Q: What stands out at this site?

A: A lysine on one of the target's helices, facing a pair of antibody glutamates. The target is a BolA/IbaG family iron-sulfur metabolism protein from Betaproteobacteria. Structures and outcomes alike are computed, with no lab measurement behind them.

Q: The target sequence is MTSNDIKQSIIEKLECEFVEILGEDGAHFEGTIVSSLFEGLNRVKQHQLVFNALGDKMKSDIHALSMKTYTPNEWDQLKT

The starting antibody Fv is VH: EVKLHQSGAELVNPGASVKISCKAPGYDLTLHFIEWVKQRPGHGLEWIGEILPEGGRTNYNEKFKDKATFTADTSSNTAYMQLSSLTSDDSAVYYCAKFDRDYWGQGTTVTVSS VL: DIELTQSPSSMYASLGERVTITCKASQDIDNYLNWFQQKPGKSPKTLIYHADKLADGVPSRFSGSGSGQDYSLIISSLEFEDMGIYYCLQYFDYPYTFGGGTKLELK

Computed backbone of the complex, before any changes:
């Protein structure tokens, strides 16, 4: 399971403006996910959408994924 | 005006079950949490829980976990709430909603006869 | 459970008046708060989400502010159609909870 495999699984299910997945050891990953679908959701529900997009891969192949989730507006504010 | 359409009013006997439908013509619900809300006269609003139709993930208010069951059918773009073992305390108006938009159903009145 | 306390529980106001309704949470809810309007016999309508974001189709005279535990709904210039009951909702943590409501009536 690679960082790119995780990224592709997310974007296949969720329309995202930006996705970055980093993982040195192939078992512990850090992600940054930006999507308009997070609008109006708390942090827990934003993460639940990402986990739902990963489906069975999250249960069997990924030992840990730490993620930061943003709306496009939140992401734009971080860049300034 | 109404973005979510609910099934019609129910008059039922104690101990029965009802199943309320919630659908959005022209709006795909699949990746959106659908909220269920109870309102009794003089009691304000109570959150029952929610469902994410894709994958069927549910989150219930503990108060309602033995009363309400959520399901969804993504092929018909419809979410459902079943209420079981009805009592007079279950007589209320029930809404489905998406809280971040003006997407509230028109409400479904459930009346449990005494 | 997180409690939301709305103030006032009811009020009268005149057309054109600036109206402020408050919602105080029992803990920090990190701006995960929405405002709804309900008119007699109608379903609720979303006015504000995430503390300060105006929902689509809602008149610009409505606004939200606040942070932490203290939130406000503001109507800059009251119109006749604004009469009804206003509720806040927190969605910071389960179970989600509503405020007790504020009834707004024309003076």
């Amino acid at each position: 399971m690679t960082s790119n495999d995780i990224k592709q699984s997310i974007i296949e299910k969720l329309e995202c403006e930006f996705v970055e997945i980093l993982g040195e050891d192939g078992a512990h990953f850090e992600g940054t996910i930006v999507s308009s679908l997070f609008e109006g959701l708390n942090r827990v529900k934003q993460h639940q959408l990402v986990f739902n997009a990963l489906g069975d891969k999250m249960k069997s192949d990924i030992h840990a994924l730490s993620m930061k989730t943003y709306t496009p507006n939140e992401w734009d504010q971080l860049k300034t | 005006e109404v973005k979510l359409h609910q099934s019609g009013a129910e008059l039922v006997n104690p101990g029965a079950s009802v199943k309320i439908s919630c659908k959005a013509p022209g709006y795909d619900l699949t990746l959106h949490f659908i909220e269920w809300v109870k309102q009794r006269p003089g009691h304000g609003l109570e959150w029952i829980g929610e469902i994410l139709p894709e994958g069927g993930r549910t989150n219930y208010n503990e108060k309602f976990k033995d009363k309400a069951t959520f399901t969804a059918d993504t092929s018909s773009n419809t979410a459902y709430m079943q209420l079981s073992s009805l009592t007079s305390d279950d007589s209320a108006v029930y809404y489905c909603a998406k809280f971040d938009r003006d997407y509230w159903g028109q409400g479904t009145t459930v009346t449990v006869s005494s | 459970d997180i409690e939301l306390t709305q103030s006032p529980s009811s009020m009268y106001a005149s057309l054109g008046e600036r109206v402020t309704i408050t919602c105080k949470a029992s803990q920090d809810i990190d701006n995960y708060l929405n405002w709804f309007q309900q008119k007699p016999g109608k379903s609720p309508k979303t006015l504000i989400y995430h503390a300060d974001k105006l929902a689509d189709g809602v008149p610009s005279r409505f606004s939200g502010s606040g942070s932490g535990q203290d939130y406000s709904l503001i109507i800059s210039s009251l119109e006749f159609e604004d009469m009804g009951i206003y509720y806040c909702l927190q969605y910071f943590d389960y179970p989600y909870t509503f405020g007790g409501g504020t009834k707004l009536e024309l003076k």

How are residues labelled?

A: H: and L: mark the antibody's heavy and light chains, each numbered sequentially. Unprefixed residues, like that lysine, Lys45, are the target's.

Q: Does H:E35Q with L:Y91L leave affinity intact?

A: No, predicted affinity drops sharply, and no reliable pose emerges. In the baseline, H:Glu35 forms a salt bridge with Lys45, while L:Tyr91 in CDR-L3 rests on Leu41 and makes a backbone hydrogen bond to Asn42. Losing either the charge or the ring could be responsible.

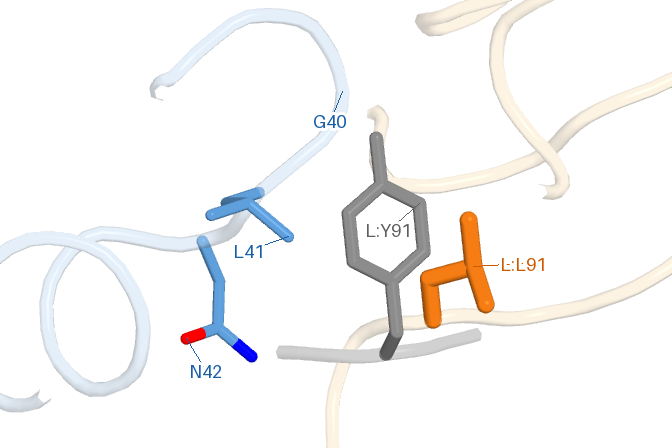
L:Y91L near Gly40, Leu41 and Asn42, with the old side chain gray, the new one orange and target residues blue. Each close-up shows one of several predicted models, with close polar atoms joined by dashes; the description keeps to bonds found in a majority of the models.

Q: Is H:L31F with L:Y32L an improvement over the baseline?

A: No, it is a large predicted step backward, with the binding mode unresolved. H:Leu31 in CDR-H1 lies against Leu14, and L:Tyr32 in CDR-L1 against Asn42. Phenylalanine may crowd the first spot, or leucine may cover the second poorly.

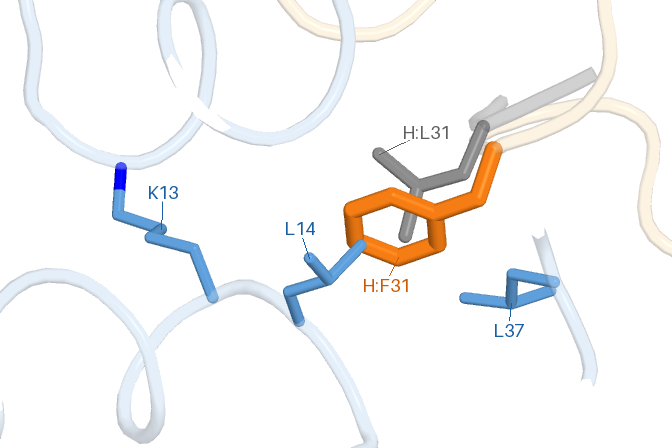
H:L31F near Lys13, Leu14 and Leu37.

Q: Which way does affinity move with L:Y32W and L:Y91K?

A: Steeply downward in the prediction, leaving no dependable pose. Both tyrosines meet the Leu41–Asn42 loop. Tryptophan adds bulk there, and lysine puts a charge where a ring covered a leucine; either might disrupt the fit.

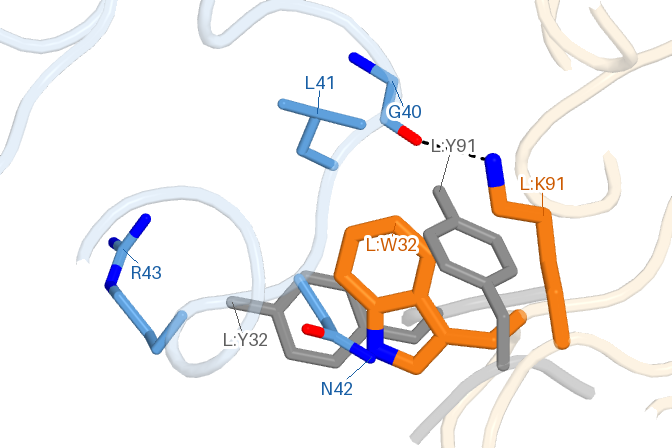
L:Y32W and L:Y91K near Gly40, Leu41, Asn42 and Arg43.

Q: Consider H:F33M. Does it raise, lower or preserve binding?

A: It lowers predicted binding greatly, and the antibody's placement becomes uncertain. H:Phe33 in CDR-H1 nestles against Leu41, Lys45 and Leu49. Methionine is also hydrophobic, so the ring's broad, rigid shape probably matters.

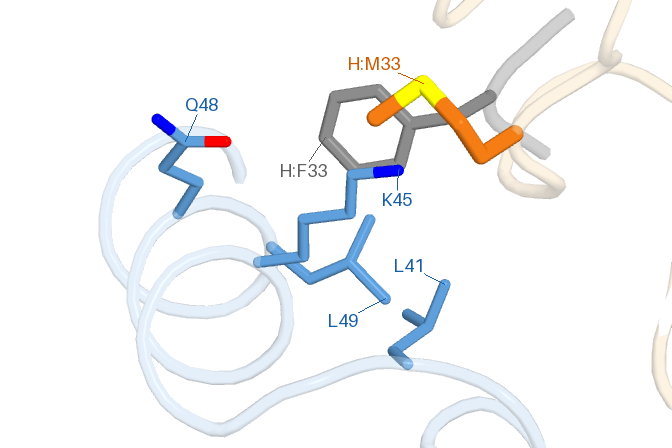
H:F33M near Leu41, Lys45, Gln48 and Leu49.

Q: Suppose L:Y32V and L:Y91A were introduced. What would happen?

A: Binding would be expected to weaken severely, with no convincing pose. These small side chains presumably cannot cover Leu41 and Asn42 as the tyrosines do.

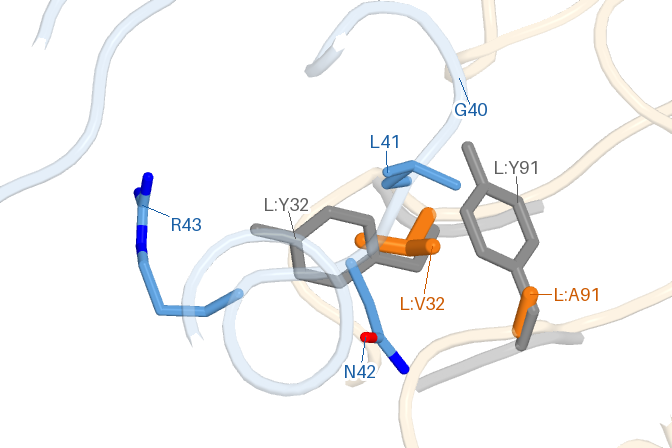
L:Y91A and L:Y32V laid onto the earlier design's pose, near Gly40, Leu41, Asn42 and Arg43.

Q: Give a verdict on H:L31I with H:D100P: tighter, looser or the same?

A: Much looser, as modelled, and without a settled pose. Isoleucine changes the branching of the side chain touching Leu14. Proline may distort CDR-H3, where H:Asp100 sits against Gly40. Their effects cannot be separated.

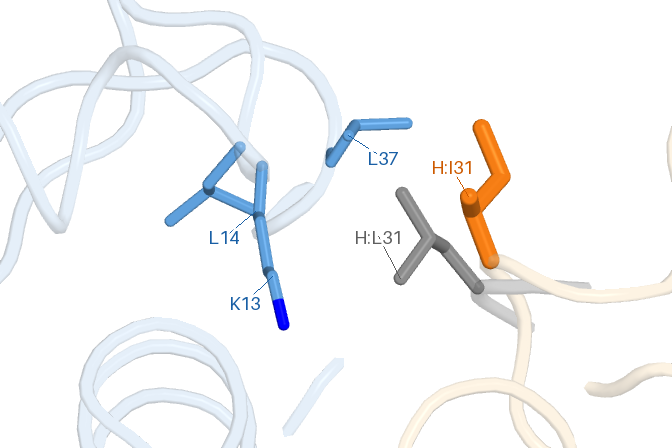
H:L31I near Lys13, Leu14 and Leu37.

Q: Does affinity survive L:Y94L?

A: No, predicted affinity drops, and the pose becomes unreliable. L:Tyr94 in CDR-L3 only grazes Lys45 and Gln48, so its contacts do not explain the loss.

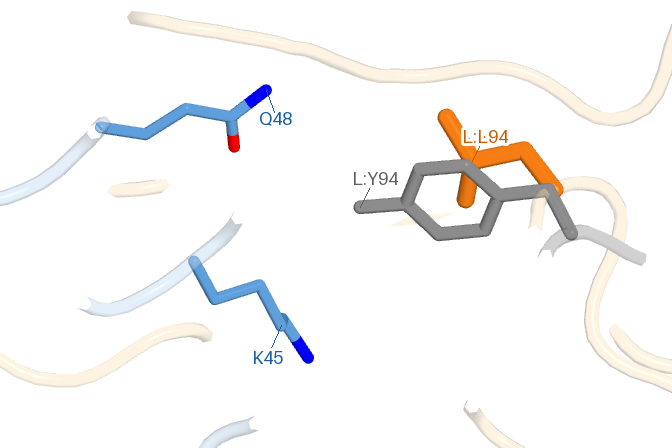
L:Y94L near Lys45 and Gln48.

Q: Does H:R57S with L:K53R improve on the baseline?

A: Yes, it is a predicted improvement and becomes the baseline. In CDR-H2, H:Arg57 gives up its hydrogen bond and packing with Gln48, and the serine just brushes Asn52. In CDR-L2, L:Lys53 hardly reaches Glu39, whereas arginine forms salt bridges with Glu39 and Glu74. Its broader charged group plausibly suits these acids, though neither edit is tested alone.

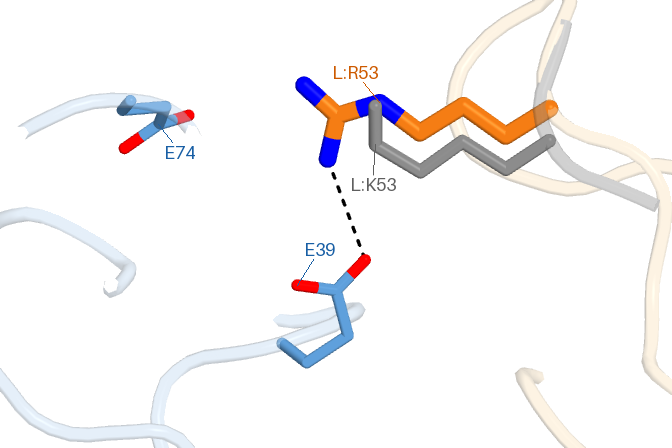
L:K53R near Glu39 and Glu74.

Q: Where does H:G55M take affinity?

A: Far downward in the prediction, with no trustworthy pose. H:Gly55 in CDR-H2 has only a glancing contact with Asn52. The loop may need glycine's backbone freedom, or lack room for a side chain.

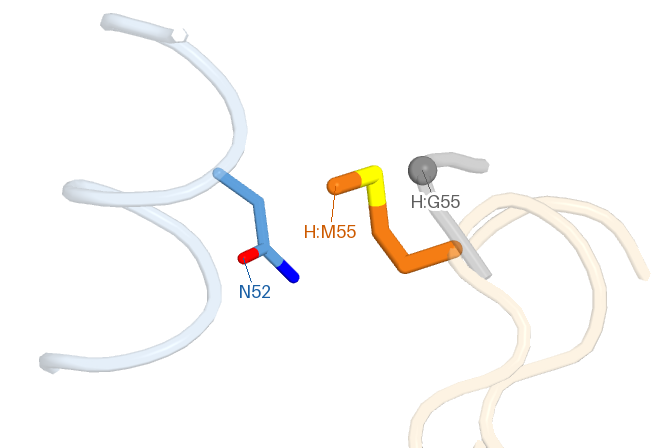
H:G55M near Asn52.

Q: Take H:D100L with H:R101S. Is binding raised, lowered or preserved?

A: Lowered, by prediction. H:Leu100 keeps the aspartate's contact with Gly40 and adds Glu39, while H:101 has no lasting target contact in either form. However, the framework residue L:Tyr49 loses its packing on Gly40, and L:Arg53 its bridge to Glu74. Those losses may outweigh the new contact.

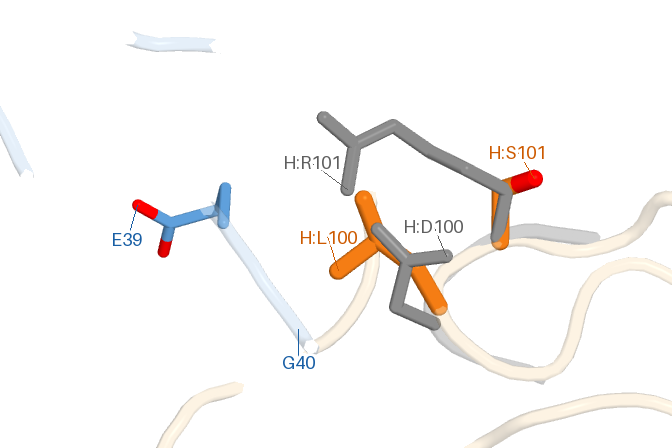
H:D100L and H:R101S near Glu39 and Gly40.

Q: What would happen with L:Y32G and L:Y49P?

A: Binding would be expected to weaken drastically, with the pose left in doubt. Glycine removes the ring against Asn42. Proline removes the one that lies on Glu39 and Gly40 and hydrogen-bonds to Glu39, and may also strain the framework.

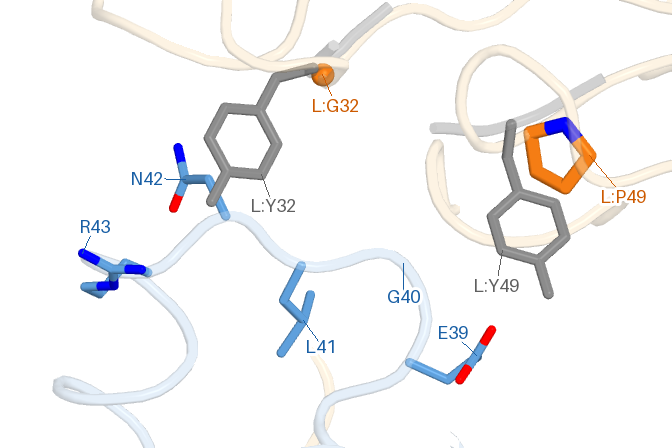
L:Y49P and L:Y32G laid onto the earlier design's pose, near Glu39, Gly40, Leu41, Asn42 and Arg43.

Q: Your verdict on H:F33M with H:E54F?

A: Far looser in the prediction, with no credible pose. H:Phe33 now contacts Leu41, Lys45 and Gln48, and H:Glu54 in CDR-H2 has a salt bridge to Lys13 and a backbone hydrogen bond to Asn52. H:F33M alone already has a large predicted cost, so this says little about H:E54F.

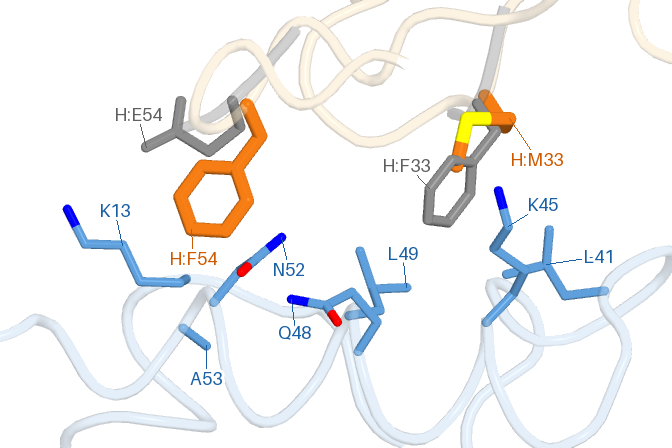
H:E54F and H:F33M near Lys13, Leu41, Lys45, Gln48, Leu49, Asn52 and Ala53.

Q: Do H:E35F and H:G55L leave affinity intact?

A: No, computed affinity plunges, and no clear pose remains. Phenylalanine cannot form the salt bridge to Lys45, and leucine, like methionine earlier, replaces the glycine beside Asn52. Either could suffice.

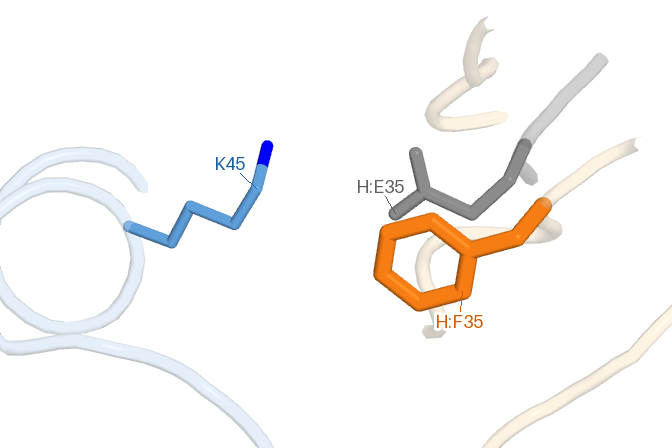
H:E35F near Lys45.

Q: Is H:E54L an improvement over the baseline?

A: Yes, a predicted improvement, and it is carried forward. The bridge to Lys13 goes, but leucine keeps the backbone hydrogen bond and settles against Asn52 and Ala53. H:Ser57 gains a hydrogen bond to Asn52, while L:Tyr91 slips off Leu41. Covering this helix surface seems worth more than the charge pair.

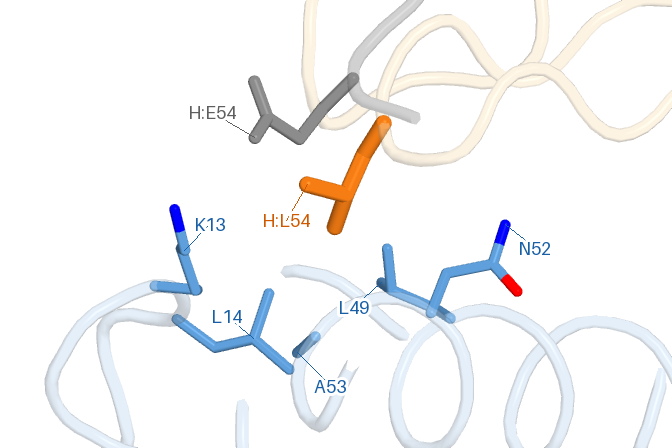
H:E54L near Lys13, Leu14, Leu49, Asn52 and Ala53.

Q: Which direction does affinity move with L:D93E and L:Y94S?

A: Upward in the prediction, so both are kept. Neither new CDR-L3 residue touches the target consistently, and only the old tyrosine skimmed Lys45. Elsewhere, H:Leu52 and H:Ser57 gain packing on Gln48, and L:Tyr96 loses a hydrogen bond to Lys45. The benefit may be indirect, and neither edit can be credited alone.

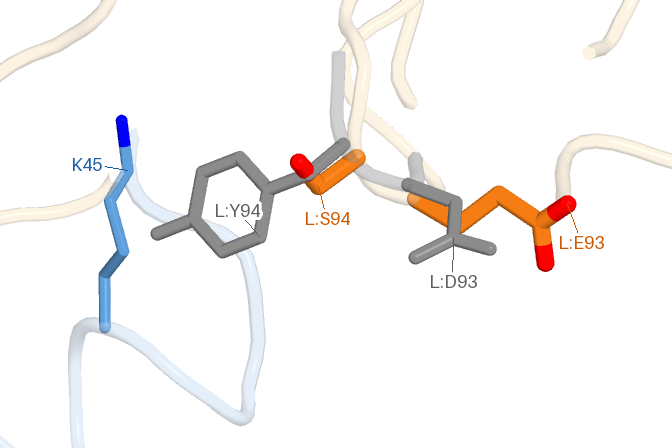
L:Y94S and L:D93E near Lys45.

Q: Which design is best overall?

A: The one carrying H:E54L, H:R57S, L:K53R, L:D93E and L:Y94S. It is predicted to bind far better than the start, with a confidently modelled interface.

Its sequence is VH: EVKLHQSGAELVNPGASVKISCKAPGYDLTLHFIEWVKQRPGHGLEWIGEILPLGGSTNYNEKFKDKATFTADTSSNTAYMQLSSLTSDDSAVYYCAKFDRDYWGQGTTVTVSS VL: DIELTQSPSSMYASLGERVTITCKASQDIDNYLNWFQQKPGKSPKTLIYHADRLADGVPSRFSGSGSGQDYSLIISSLEFEDMGIYYCLQYFESPYTFGGGTKLELK

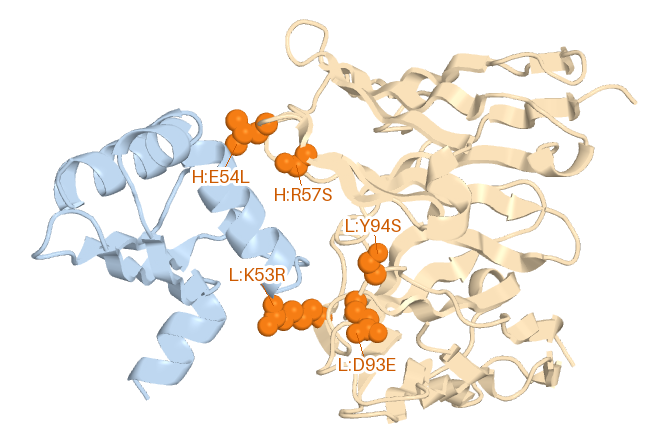
The final complex, with the target pale blue, the binder pale orange and side chains that differ from the start as orange spheres.

Q: What does this target want from a binder?

A: The predictions favor acids at H:35 and H:50 to pair with Lys45, and the ring of H:Phe33 alongside. Tyrosines at L:32, L:49, L:91 and L:96 line the loop from Glu39 to Asn42, with L:Arg53 pairing with Glu39. Along the helix from Gln48 to Ala53, they favor leucines at H:52 and H:54 and a small hydrogen-bonding serine at H:57. H:Leu31 covers Leu14 and Leu37, and H:Asp100 meets Gly40. Many of these preferences rest on paired edits or on contacts alone.

The clearest predicted liabilities are methionine at H:33 or H:55 and leucine at L:94. Paired edits also caution against neutralizing H:Glu35, disturbing CDR-H3 or replacing the tyrosines that face the target's loop.